Single-residue changes in a nanobody designed against an actinomycete RIO1 family kinase

The target is a RIO1 family regulatory kinase/ATPase from Actinomycetes, possibly a single domain of the full protein. The site is a largely nonpolar surface formed by helices, adjoining loops and the tryptophan that ends the chain.

Target sequence: MVGGRPRPLPRADRRRRDPHGVRRTSDGALHVAAPRLARARPDAELLASWWDQVRDAMAVMARLGYAHGDLSPYNVLADDDRLVIIDLPQVVDLVANPLGTELLLRDCRTMAAWFAARGLDTDADELFATLLAQAW

Starting nanobody sequence: EVQLVESGGGLVQPGGSLRLSCAASGRTSNVPLFGWFRQAPGQEREFVALILIDLDFTDYSDSAKGRFTISRDNAKNTVYLQMNSLKPEDTGVYFCAARKGFGAGKSYWGQGTQVTVSS

Predicted complex (target, then binder):
């Protein structure tokens, strides 16, 4: 971060009007959208539930032939006890993209590392193998 | 469009070894995922091992870990399963499988090769 300037942060708590009909801003009042996973502070039980949800979401996408391709805690909203993955229109076709499986492995490593840093016993390679085994 | 032919099965005593081969032919240039499966009579087909060619990534079932090794010879377009320390419960028909993709993509299967582990 450059000193004397605000850090550029993800805009997890900011909402903007979408010119195509989605209204998320308030006029003069603080208006809070669901926070990004990156900023959440879950207890151990919620953390484990969220890991299950991440794995389930990745499995659904992989069964359809897709990976997120840039999955991170900044691309996941924590809506109370539920996680919502965003930026899905930019998903990677695992068949057509020659880097698809490499990007899927990267997604696994990124998410597993976030949860491991908070005390959950995760294994990115085990997750990746599980997703590959669902291909048949 | 992809044909898989297994070979190398046979009768072996407990503790013995076999090497299965899966020769791939046809349109194989975009086939990143290969696997070995097995099926005993009256049982469902079960996963044994997989290899993801482009990342040199392998995985095994619990029963195969430490005893079996999946590998590939790129020059011969062939995937192998080296099976060591064979047990009677390893008996079954072993199938090679390949996939071009995930989801609704097509799986290709070989005819199978019989492995019998008996004294």
């Amino acid at each position: 971060m450059v000193g004397g300037r605000p850090r550029p942060l993800p805009r997890a708590d900011r909402r903007r009007r979408d010119p195509h009909g989605v209204r998320r801003t308030s006029d003069g009042a603080l208006h809070v959208a669901a926070p990004r996973l990156a900023r959440a502070r879950p207890d151990a039980e919620l953390l484990a539930s969220w890991w299950d949800q991440v794995r389930d979401a990745m499995a659904v996408m992989a069964r359809l032939g897709y990976a997120h391709g840039d999955l991170s805690p900044y691309n996941v909203l924590a809506d109370d006890d539920r996680l919502v993955i965003i930026d899905l229109p930019q998903v990677v076709d695992l068949v057509a993209n020659p880097l698809g499986t490499e990007l899927l492995l990267r997604d696994c490593r990124t998410m597993a590392a976030w949860f491991a840093a908070r005390g959950l016993d995760t294994d990115a390679d085990e997750l990746f193998a599980t997703l590959l085994a669902q291909a048949w | 469009e992809v044909q898989l032919v297994e070979s190398g099965g046979g009768l072996v005593q407990p503790g013995g070894s076999l090497r299965l081969s899966c020769a791939a032919s046809g349109r194989t240039s975009n086939v990143p995922l290969f696997g070995w499966f097995r099926q005993a009579p009256g049982q469902e087909r079960e996963f044994v091992a997989l290899i993801l060619i482009d990342l040199d990534f392998t995985d095994y079932s619990d029963s195969a870990k430490g005893r079996f090794t999946i590998s590939r010879d790129n020059a011969k377009n062939t995937v192998y399963l080296q099976m060591n320390s064979l047990k009677p419960e390893d008996t079954g028909v072993y199938f090679c499988a390949a996939r071009k993709g995930f989801g609704a993509g097509k799986s290709y299967w070989g005819q199978g090769t019989q492995v019998t582990v008996s004294s």

All structures and binding outcomes described here are computational estimates, and none has been measured. Numbering runs sequentially along each chain and follows no antibody scheme. Residues belong to the nanobody unless assigned to the target. Each candidate is made from, and compared with, the best design so far, called the parent.

In the starting model, the nanobody's CDR2 loop lies against the target helices bearing Thr101, Phe128 and Leu132. CDR3 reaches toward target Ala62, Leu94 and Ala135, while side chains from CDR1, CDR3 and the framework gather around target Trp136.

The first candidate carries p.Phe102Tyr in CDR3, where the phenylalanine rests against target Ala62, Gly65, Leu94, Leu132 and Ala135. The change is predicted to impair binding and is dropped. No reliable pose emerges for the tyrosine variant. A plausible reason is that the added hydroxyl needs both room and a hydrogen-bond partner, which this nonpolar patch may not offer.

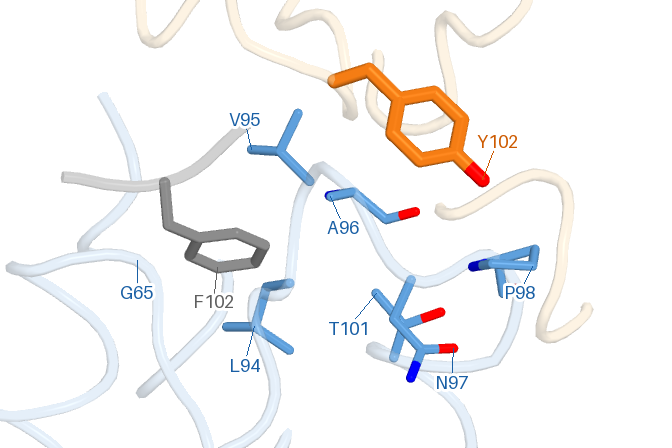
Change p.Phe102Tyr laid onto the parent's pose, with the old side chain gray, the new one orange and target residues, including Gly65, Leu94 and Val95, blue. Only one of the repeated predictions is pictured each time, with dashes for its possible hydrogen bonds; the text goes by what most predictions agree on, which may be fewer bonds.

In CDR1, p.Leu33Ile alters a leucine that lies against target Trp136. This is predicted to impair binding severely, and the variant cannot be placed on the target with confidence. Isoleucine is as large and as hydrophobic as leucine but branches closer to the backbone, so the position appears sensitive to shape.

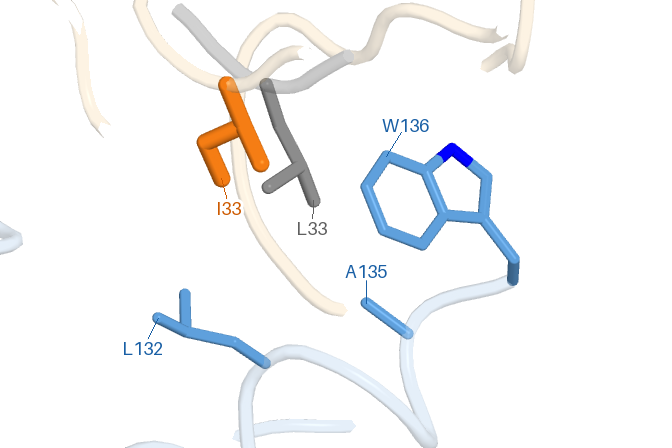
Change p.Leu33Ile beside target Leu132, Ala135 and Trp136.

The change p.Gly103Asn adds a side chain to a CDR3 glycine whose backbone hydrogen-bonds to the backbone of target Arg63. Binding is predicted to be impaired, and the pose is too uncertain to assign new contacts. Glycine permits tight turns and close backbone approaches, either of which asparagine could hinder.

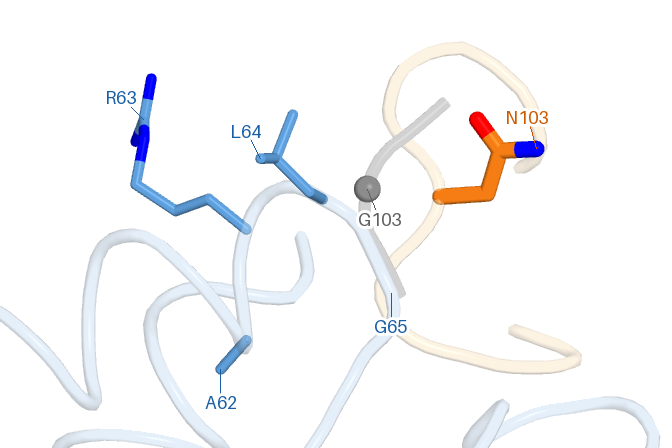
Change p.Gly103Asn laid onto the parent's pose, with target Ala62 through Gly65.

Asp54 in CDR2, which only grazes target Pro98, is replaced in p.Asp54Val. A large impairment of binding is predicted, with no dependable pose. So slight a contact does not explain the result. Aspartate often stabilizes turns, and a branched, nonpolar valine might distort the loop that presents Leu52, Leu55 and Phe57.

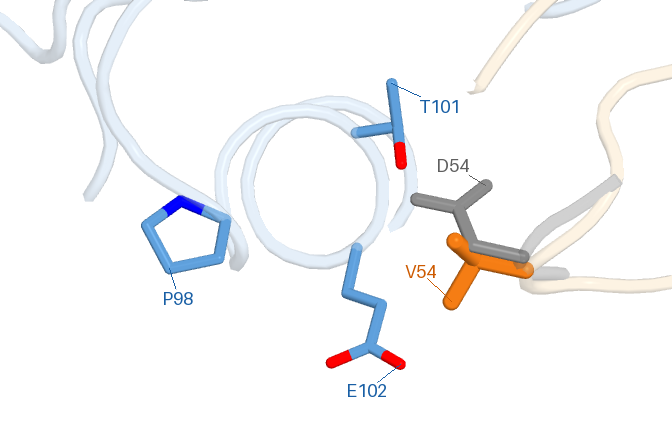
Change p.Asp54Val near target Pro98, Thr101 and Glu102.

The next candidate, p.Ala104Pro, alters a CDR3 alanine that has no persistent contact with the target. It is predicted to improve binding and becomes the parent. The proline meets target Leu64, Phe102 gains a contact with target Leu104, and the backbone hydrogen bond of Gly103 moves from target Arg63 to target Ala62. Because its ring restricts the backbone, proline may steady this part of CDR3 while adding some nonpolar surface.

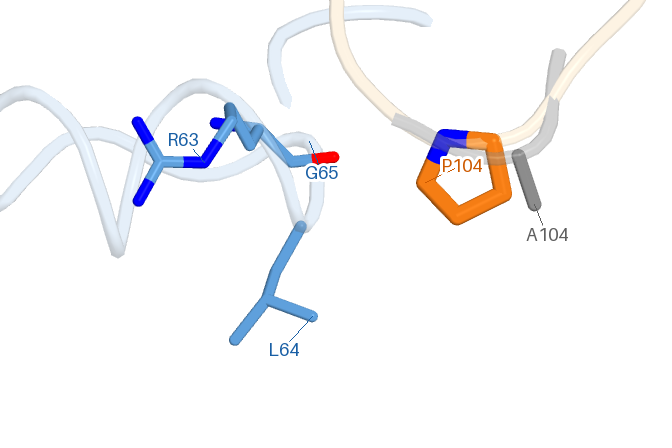
Change p.Ala104Pro with target Arg63, Leu64 and Gly65.

Also in CDR3, p.Arg99Asn replaces an arginine that hydrogen-bonds to the backbone of target Ala135 and leans on both that residue and target Trp136. Improved binding is predicted, and the change joins Pro104 in the parent. Asparagine keeps the hydrogen bond and the packing at target Ala135, but not the tryptophan contact. Nearby, Phe102 trades target Leu104 for target Gln134, Gly103 loses its bond to target Ala62, and Pro104 leaves target Leu64. A short, neutral amide may supply the same bond without confining a long, charged side chain, although the shifts along the loop could also contribute.

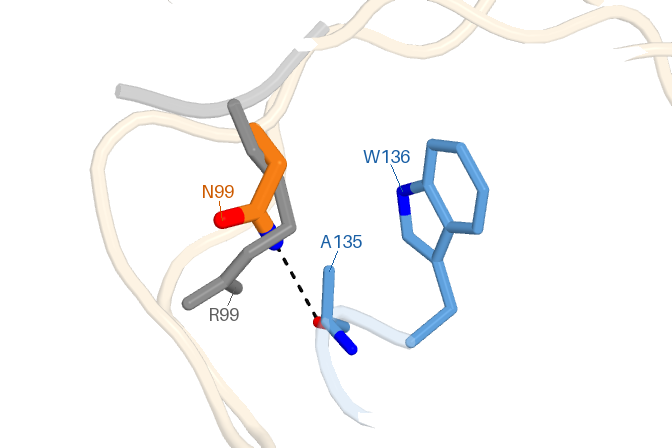
Change p.Arg99Asn beside target Ala135 and Trp136.

Leu52 of CDR2 sits against target Thr101, Phe128 and Leu132, and p.Leu52Ile exchanges it for its isomer. The exchange is predicted to impair binding greatly and leaves no trustworthy pose. Leucine's forked tip probably fits between these helical residues in a way that isoleucine, with its bulk nearer the backbone, cannot reproduce.

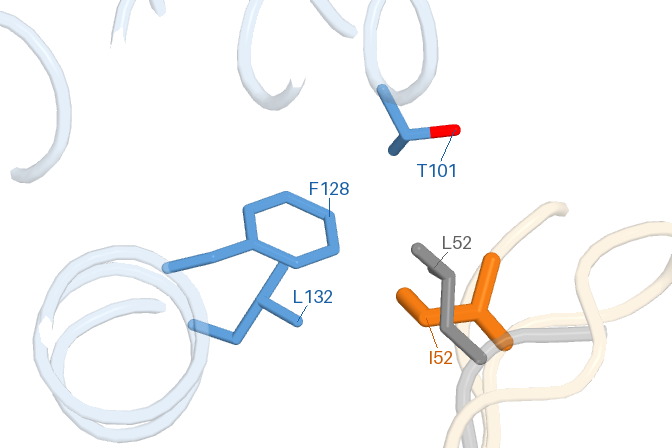
Change p.Leu52Ile among target Thr101, Phe128 and Leu132.

With p.Phe102Leu, an aliphatic side chain replaces the ring that, in this parent, touches target Leu94, Val95, Leu132, Gln134 and Ala135. The prediction is impaired binding. Leucine retains target Leu94, Leu132 and Ala135 but misses the others, and a hydrogen bond that the parent makes between Asp54 and target Thr101 disappears. The smaller side chain seems to fill the patch less completely, despite being suitably nonpolar.

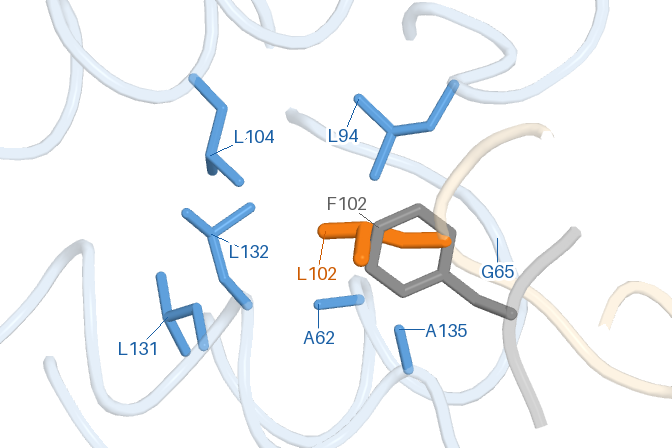
Change p.Phe102Leu with target residues including Leu94, Leu132 and Ala135.

The change p.Leu55Lys puts a positive charge in CDR2, where leucine contacts target Thr101, Glu102, Leu105 and Phe128. It is predicted to impair binding sharply. Lysine forms a salt bridge with target Glu102 and packs against that residue alone. Leu50 also loses target Trp136, Leu52 loses target Leu132, and Asp54 no longer bonds to target Thr101. The charge pair apparently cannot repay the loss of nonpolar packing across the loop.

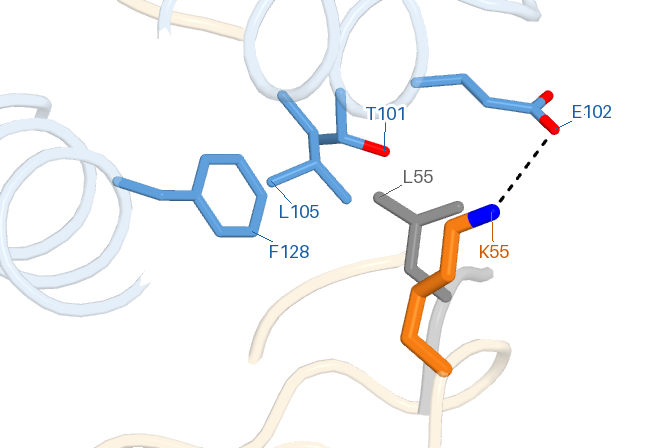
Change p.Leu55Lys facing target Thr101, Glu102, Leu105 and Phe128.

In p.Phe34Leu, the residue replaced is a CDR1 phenylalanine in marginal contact with target Trp136. Predicted binding is essentially unchanged, and the parent is retained. Leucine is just as peripheral, which suggests that the interface does not need a ring here. The Asp54 bond to target Thr101 and the Leu55 contact with target Leu105 both lapse at little apparent cost.

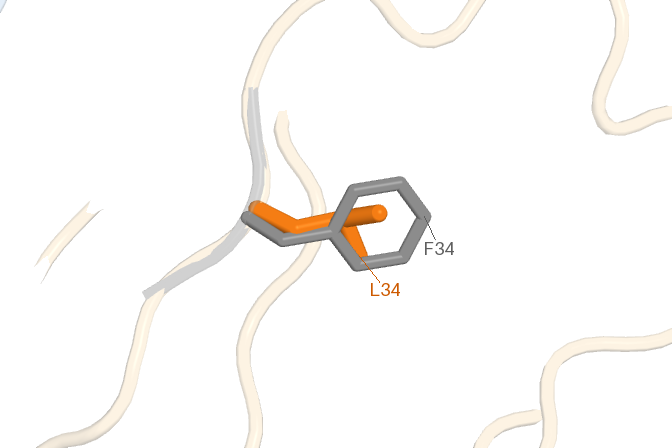
Change p.Phe34Leu, with no target residue near enough to draw.

Phe57 in CDR2 spans target Asp125, Phe128, Ala129 and Leu132, and p.Phe57Val shortens it. Binding is predicted to be strongly impaired, and the model settles on no convincing pose. The ring covers successive turns of a target helix, a stretch that valine is probably too small to bridge.

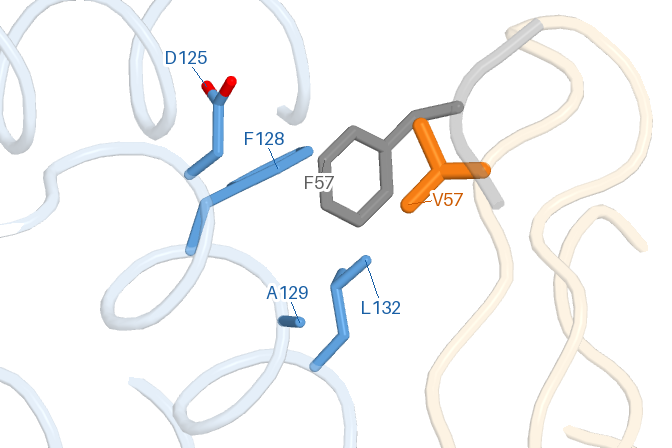
Change p.Phe57Val against target Asp125, Phe128, Ala129 and Leu132.

At the same position, p.Phe57Pro substitutes proline for the ring lying along that helix. This too is predicted to impair binding heavily, again without a reliable pose. Proline may strain the backbone, but since valine fares similarly, loss of the broad aromatic surface is the simpler shared explanation.

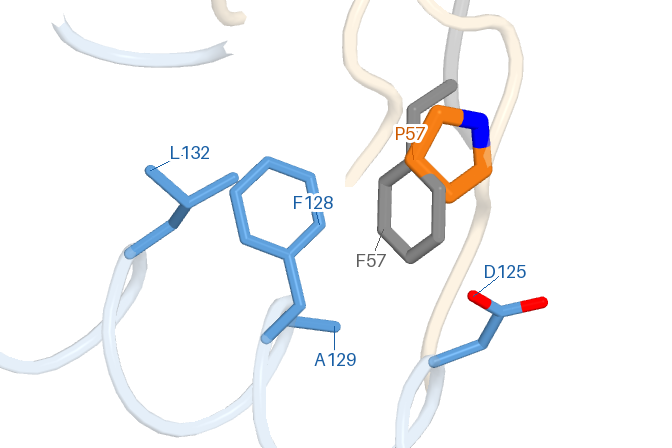
Change p.Phe57Pro against target Asp125, Phe128, Ala129 and Leu132.

At the base of CDR3, p.Ala98Val enlarges an alanine that only brushes target Trp136. The change is predicted to improve binding, so the parent now carries Val98, Asn99 and Pro104. Valine itself still scarcely meets the tryptophan. Elsewhere, Val31 gains a contact with target Thr101, while Asp54 loses its bond to that residue and Leu55 parts from target Leu105. These contacts do not clearly account for the gain, which may come from packing within the nanobody that helps position its loops.

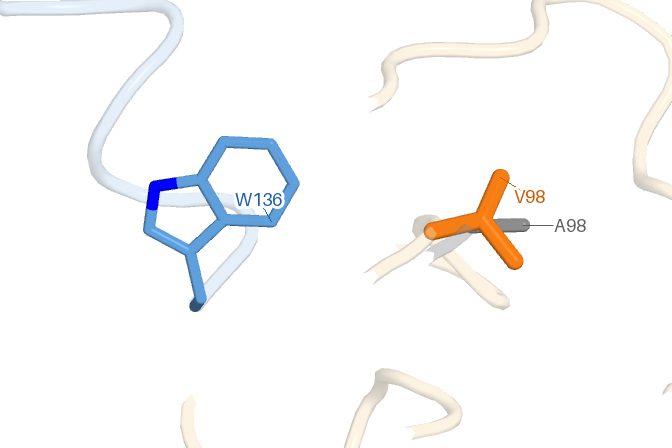
Change p.Ala98Val near target Trp136.

On this parent, p.Phe102Tyr is tried again, with the phenylalanine now surrounded by target Ala62, Gly65, Leu94, Val95, Leu132, Gln134 and Ala135. The predicted impairment of binding is large this time, and no pose can be assigned with confidence. Losses in both backgrounds support the inference that this snug, mostly nonpolar setting accommodates a hydroxyl poorly.

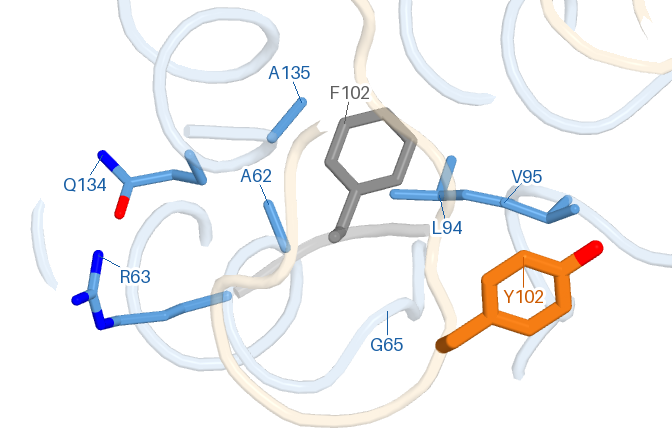
Change p.Phe102Tyr laid onto the parent's pose, with target residues including Ala62, Leu94, Val95 and Gln134.

The change p.Leu33Ile also recurs, at a leucine that now touches target Leu132 as well as target Trp136. Once more it is predicted to impair binding severely. Isoleucine keeps both partners, and the contact that disappears is between Pro104 and target Arg63. The contacts alone hardly explain so large an effect, though altered branching could worsen the fit or nudge neighboring CDR3.

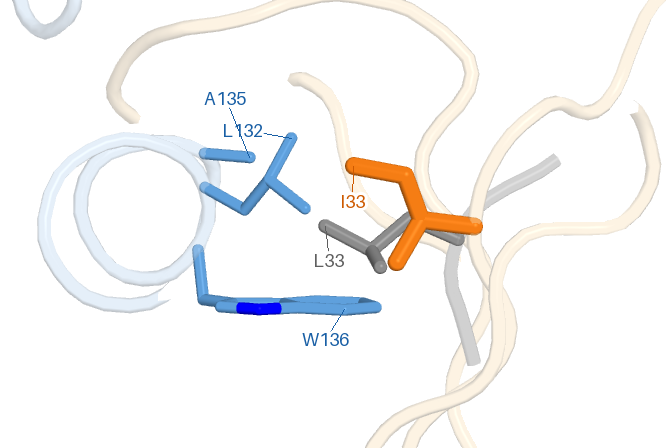
Change p.Leu33Ile with target Leu132, Ala135 and Trp136.

Pro32 in CDR1 makes no lasting contact with the target, and p.Pro32Asn gives it a more flexible, polar replacement. The change is predicted to leave binding about the same and is not carried forward. Asparagine lightly touches target Thr101. Val31 loses that residue, and Phe102 and Gly103 lose their contacts with target Gln134, while Asn99 regains a hydrogen bond to the backbone of target Ala135 that the parent lacks. Position 32 may be tolerant because it lies at the edge of the interface.

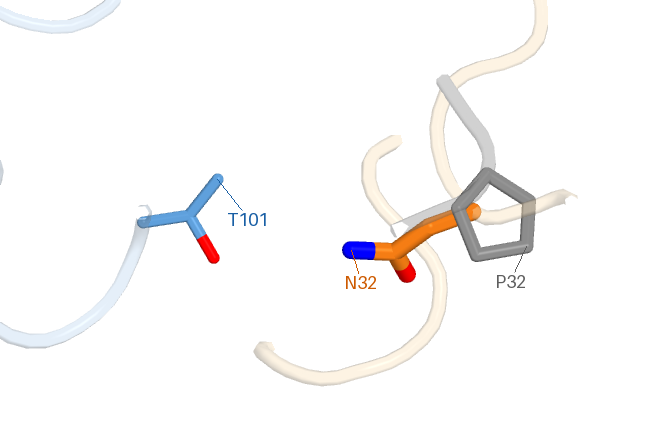
Change p.Pro32Asn near target Thr101.

Another candidate applies p.Phe102Leu to the current parent, whose ring reaches from target Ala62 and Gly65 across target Leu94 and Val95 to the C-terminal helix. Binding is predicted to be greatly impaired. Leucine packs only against target Leu94, Leu132 and Ala135, though its backbone bonds to that of target Gly65. Asn99 gains the bond to target Ala135 and a contact with target Trp136, but Val31, Gly103 and Pro104 lose target Thr101, Gln134 and Arg63, respectively. The new hydrogen bonds seem a poor substitute for a well-filled hydrophobic patch.

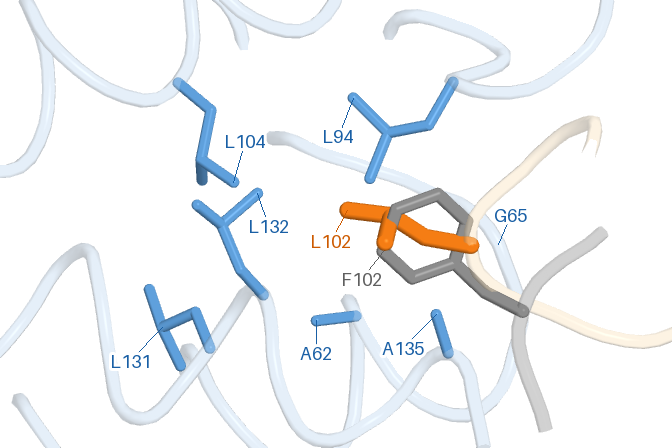
Change p.Phe102Leu with target residues including Gly65, Leu94, Leu132 and Ala135.

In CDR1, p.Val31Ile lengthens a valine that rests on target Thr101. This is predicted to impair binding substantially, and the parent stands. Although larger, isoleucine holds no stable target contact. Asp54 bonds to target Thr101 and Asn99 engages target Ala135 and Trp136, while Phe102 and Gly103 lose target Gln134 and Pro104 loses target Arg63. The extra carbon may not fit, but the cause is uncertain, since several of the same shifts accompany the neutral p.Pro32Asn.

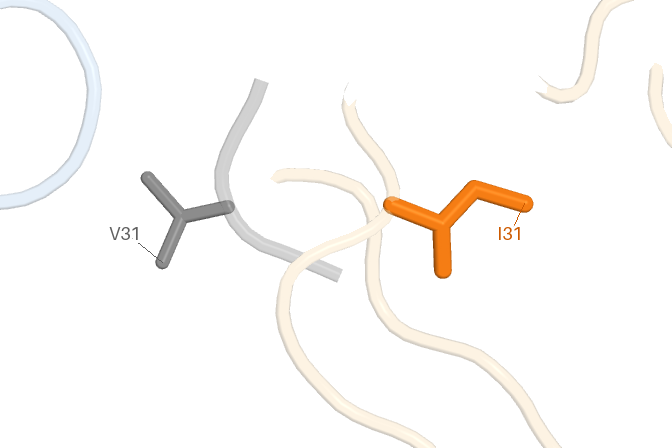
Change p.Val31Ile, with the parent laid onto the new pose and no target residue near enough to draw.

The best design overall is p.Ala98Val/p.Arg99Asn/p.Ala104Pro. Together, these CDR3 changes are predicted to improve binding greatly over the starting nanobody, and the interface is modelled with confidence.

Final sequence: EVQLVESGGGLVQPGGSLRLSCAASGRTSNVPLFGWFRQAPGQEREFVALILIDLDFTDYSDSAKGRFTISRDNAKNTVYLQMNSLKPEDTGVYFCAVNKGFGPGKSYWGQGTQVTVSS

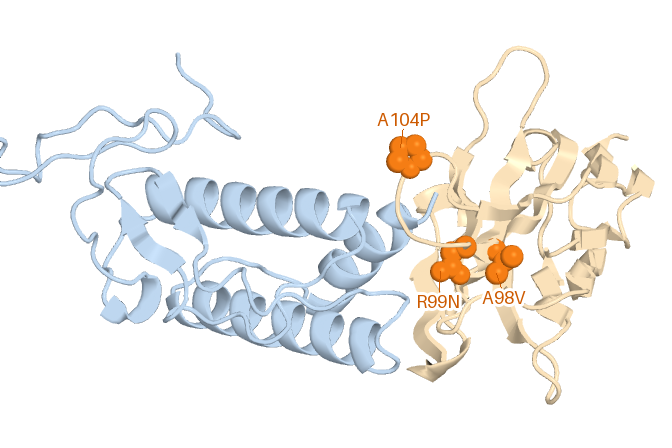
The whole final complex, with the target pale blue, the nanobody pale orange and side chains that differ from the start as orange spheres.

Against this target, the predictions favor a closely fitted hydrophobic surface built around two phenylalanines. Phe102 occupies the patch between target Ala62, Leu94 and Ala135, and Phe57 lies along the target helix from Asp125 to Leu132. Leucines at 52 and 55 cover target Phe128 and its surroundings, supported by Leu50 and Asp59 on the same helix. Leu33 joins Phe37 and Ala97 around target Trp136, and a compact valine at 31 meets target Thr101. Positions 37, 50, 59 and 97 are untested.

Around these contacts, the predictions favor residues that probably shape the loops: valine at 98, asparagine at 99, glycine at 103, proline at 104 and aspartate at 54. Asparagine at 32 and leucine at 34 are tolerated without benefit. The predictions disfavor isoleucine at 31, 33 or 52, smaller side chains at 57 or 102, a hydroxyl on the ring at 102, valine at 54, asparagine at 103, and giving up nonpolar packing at 55 for a salt bridge.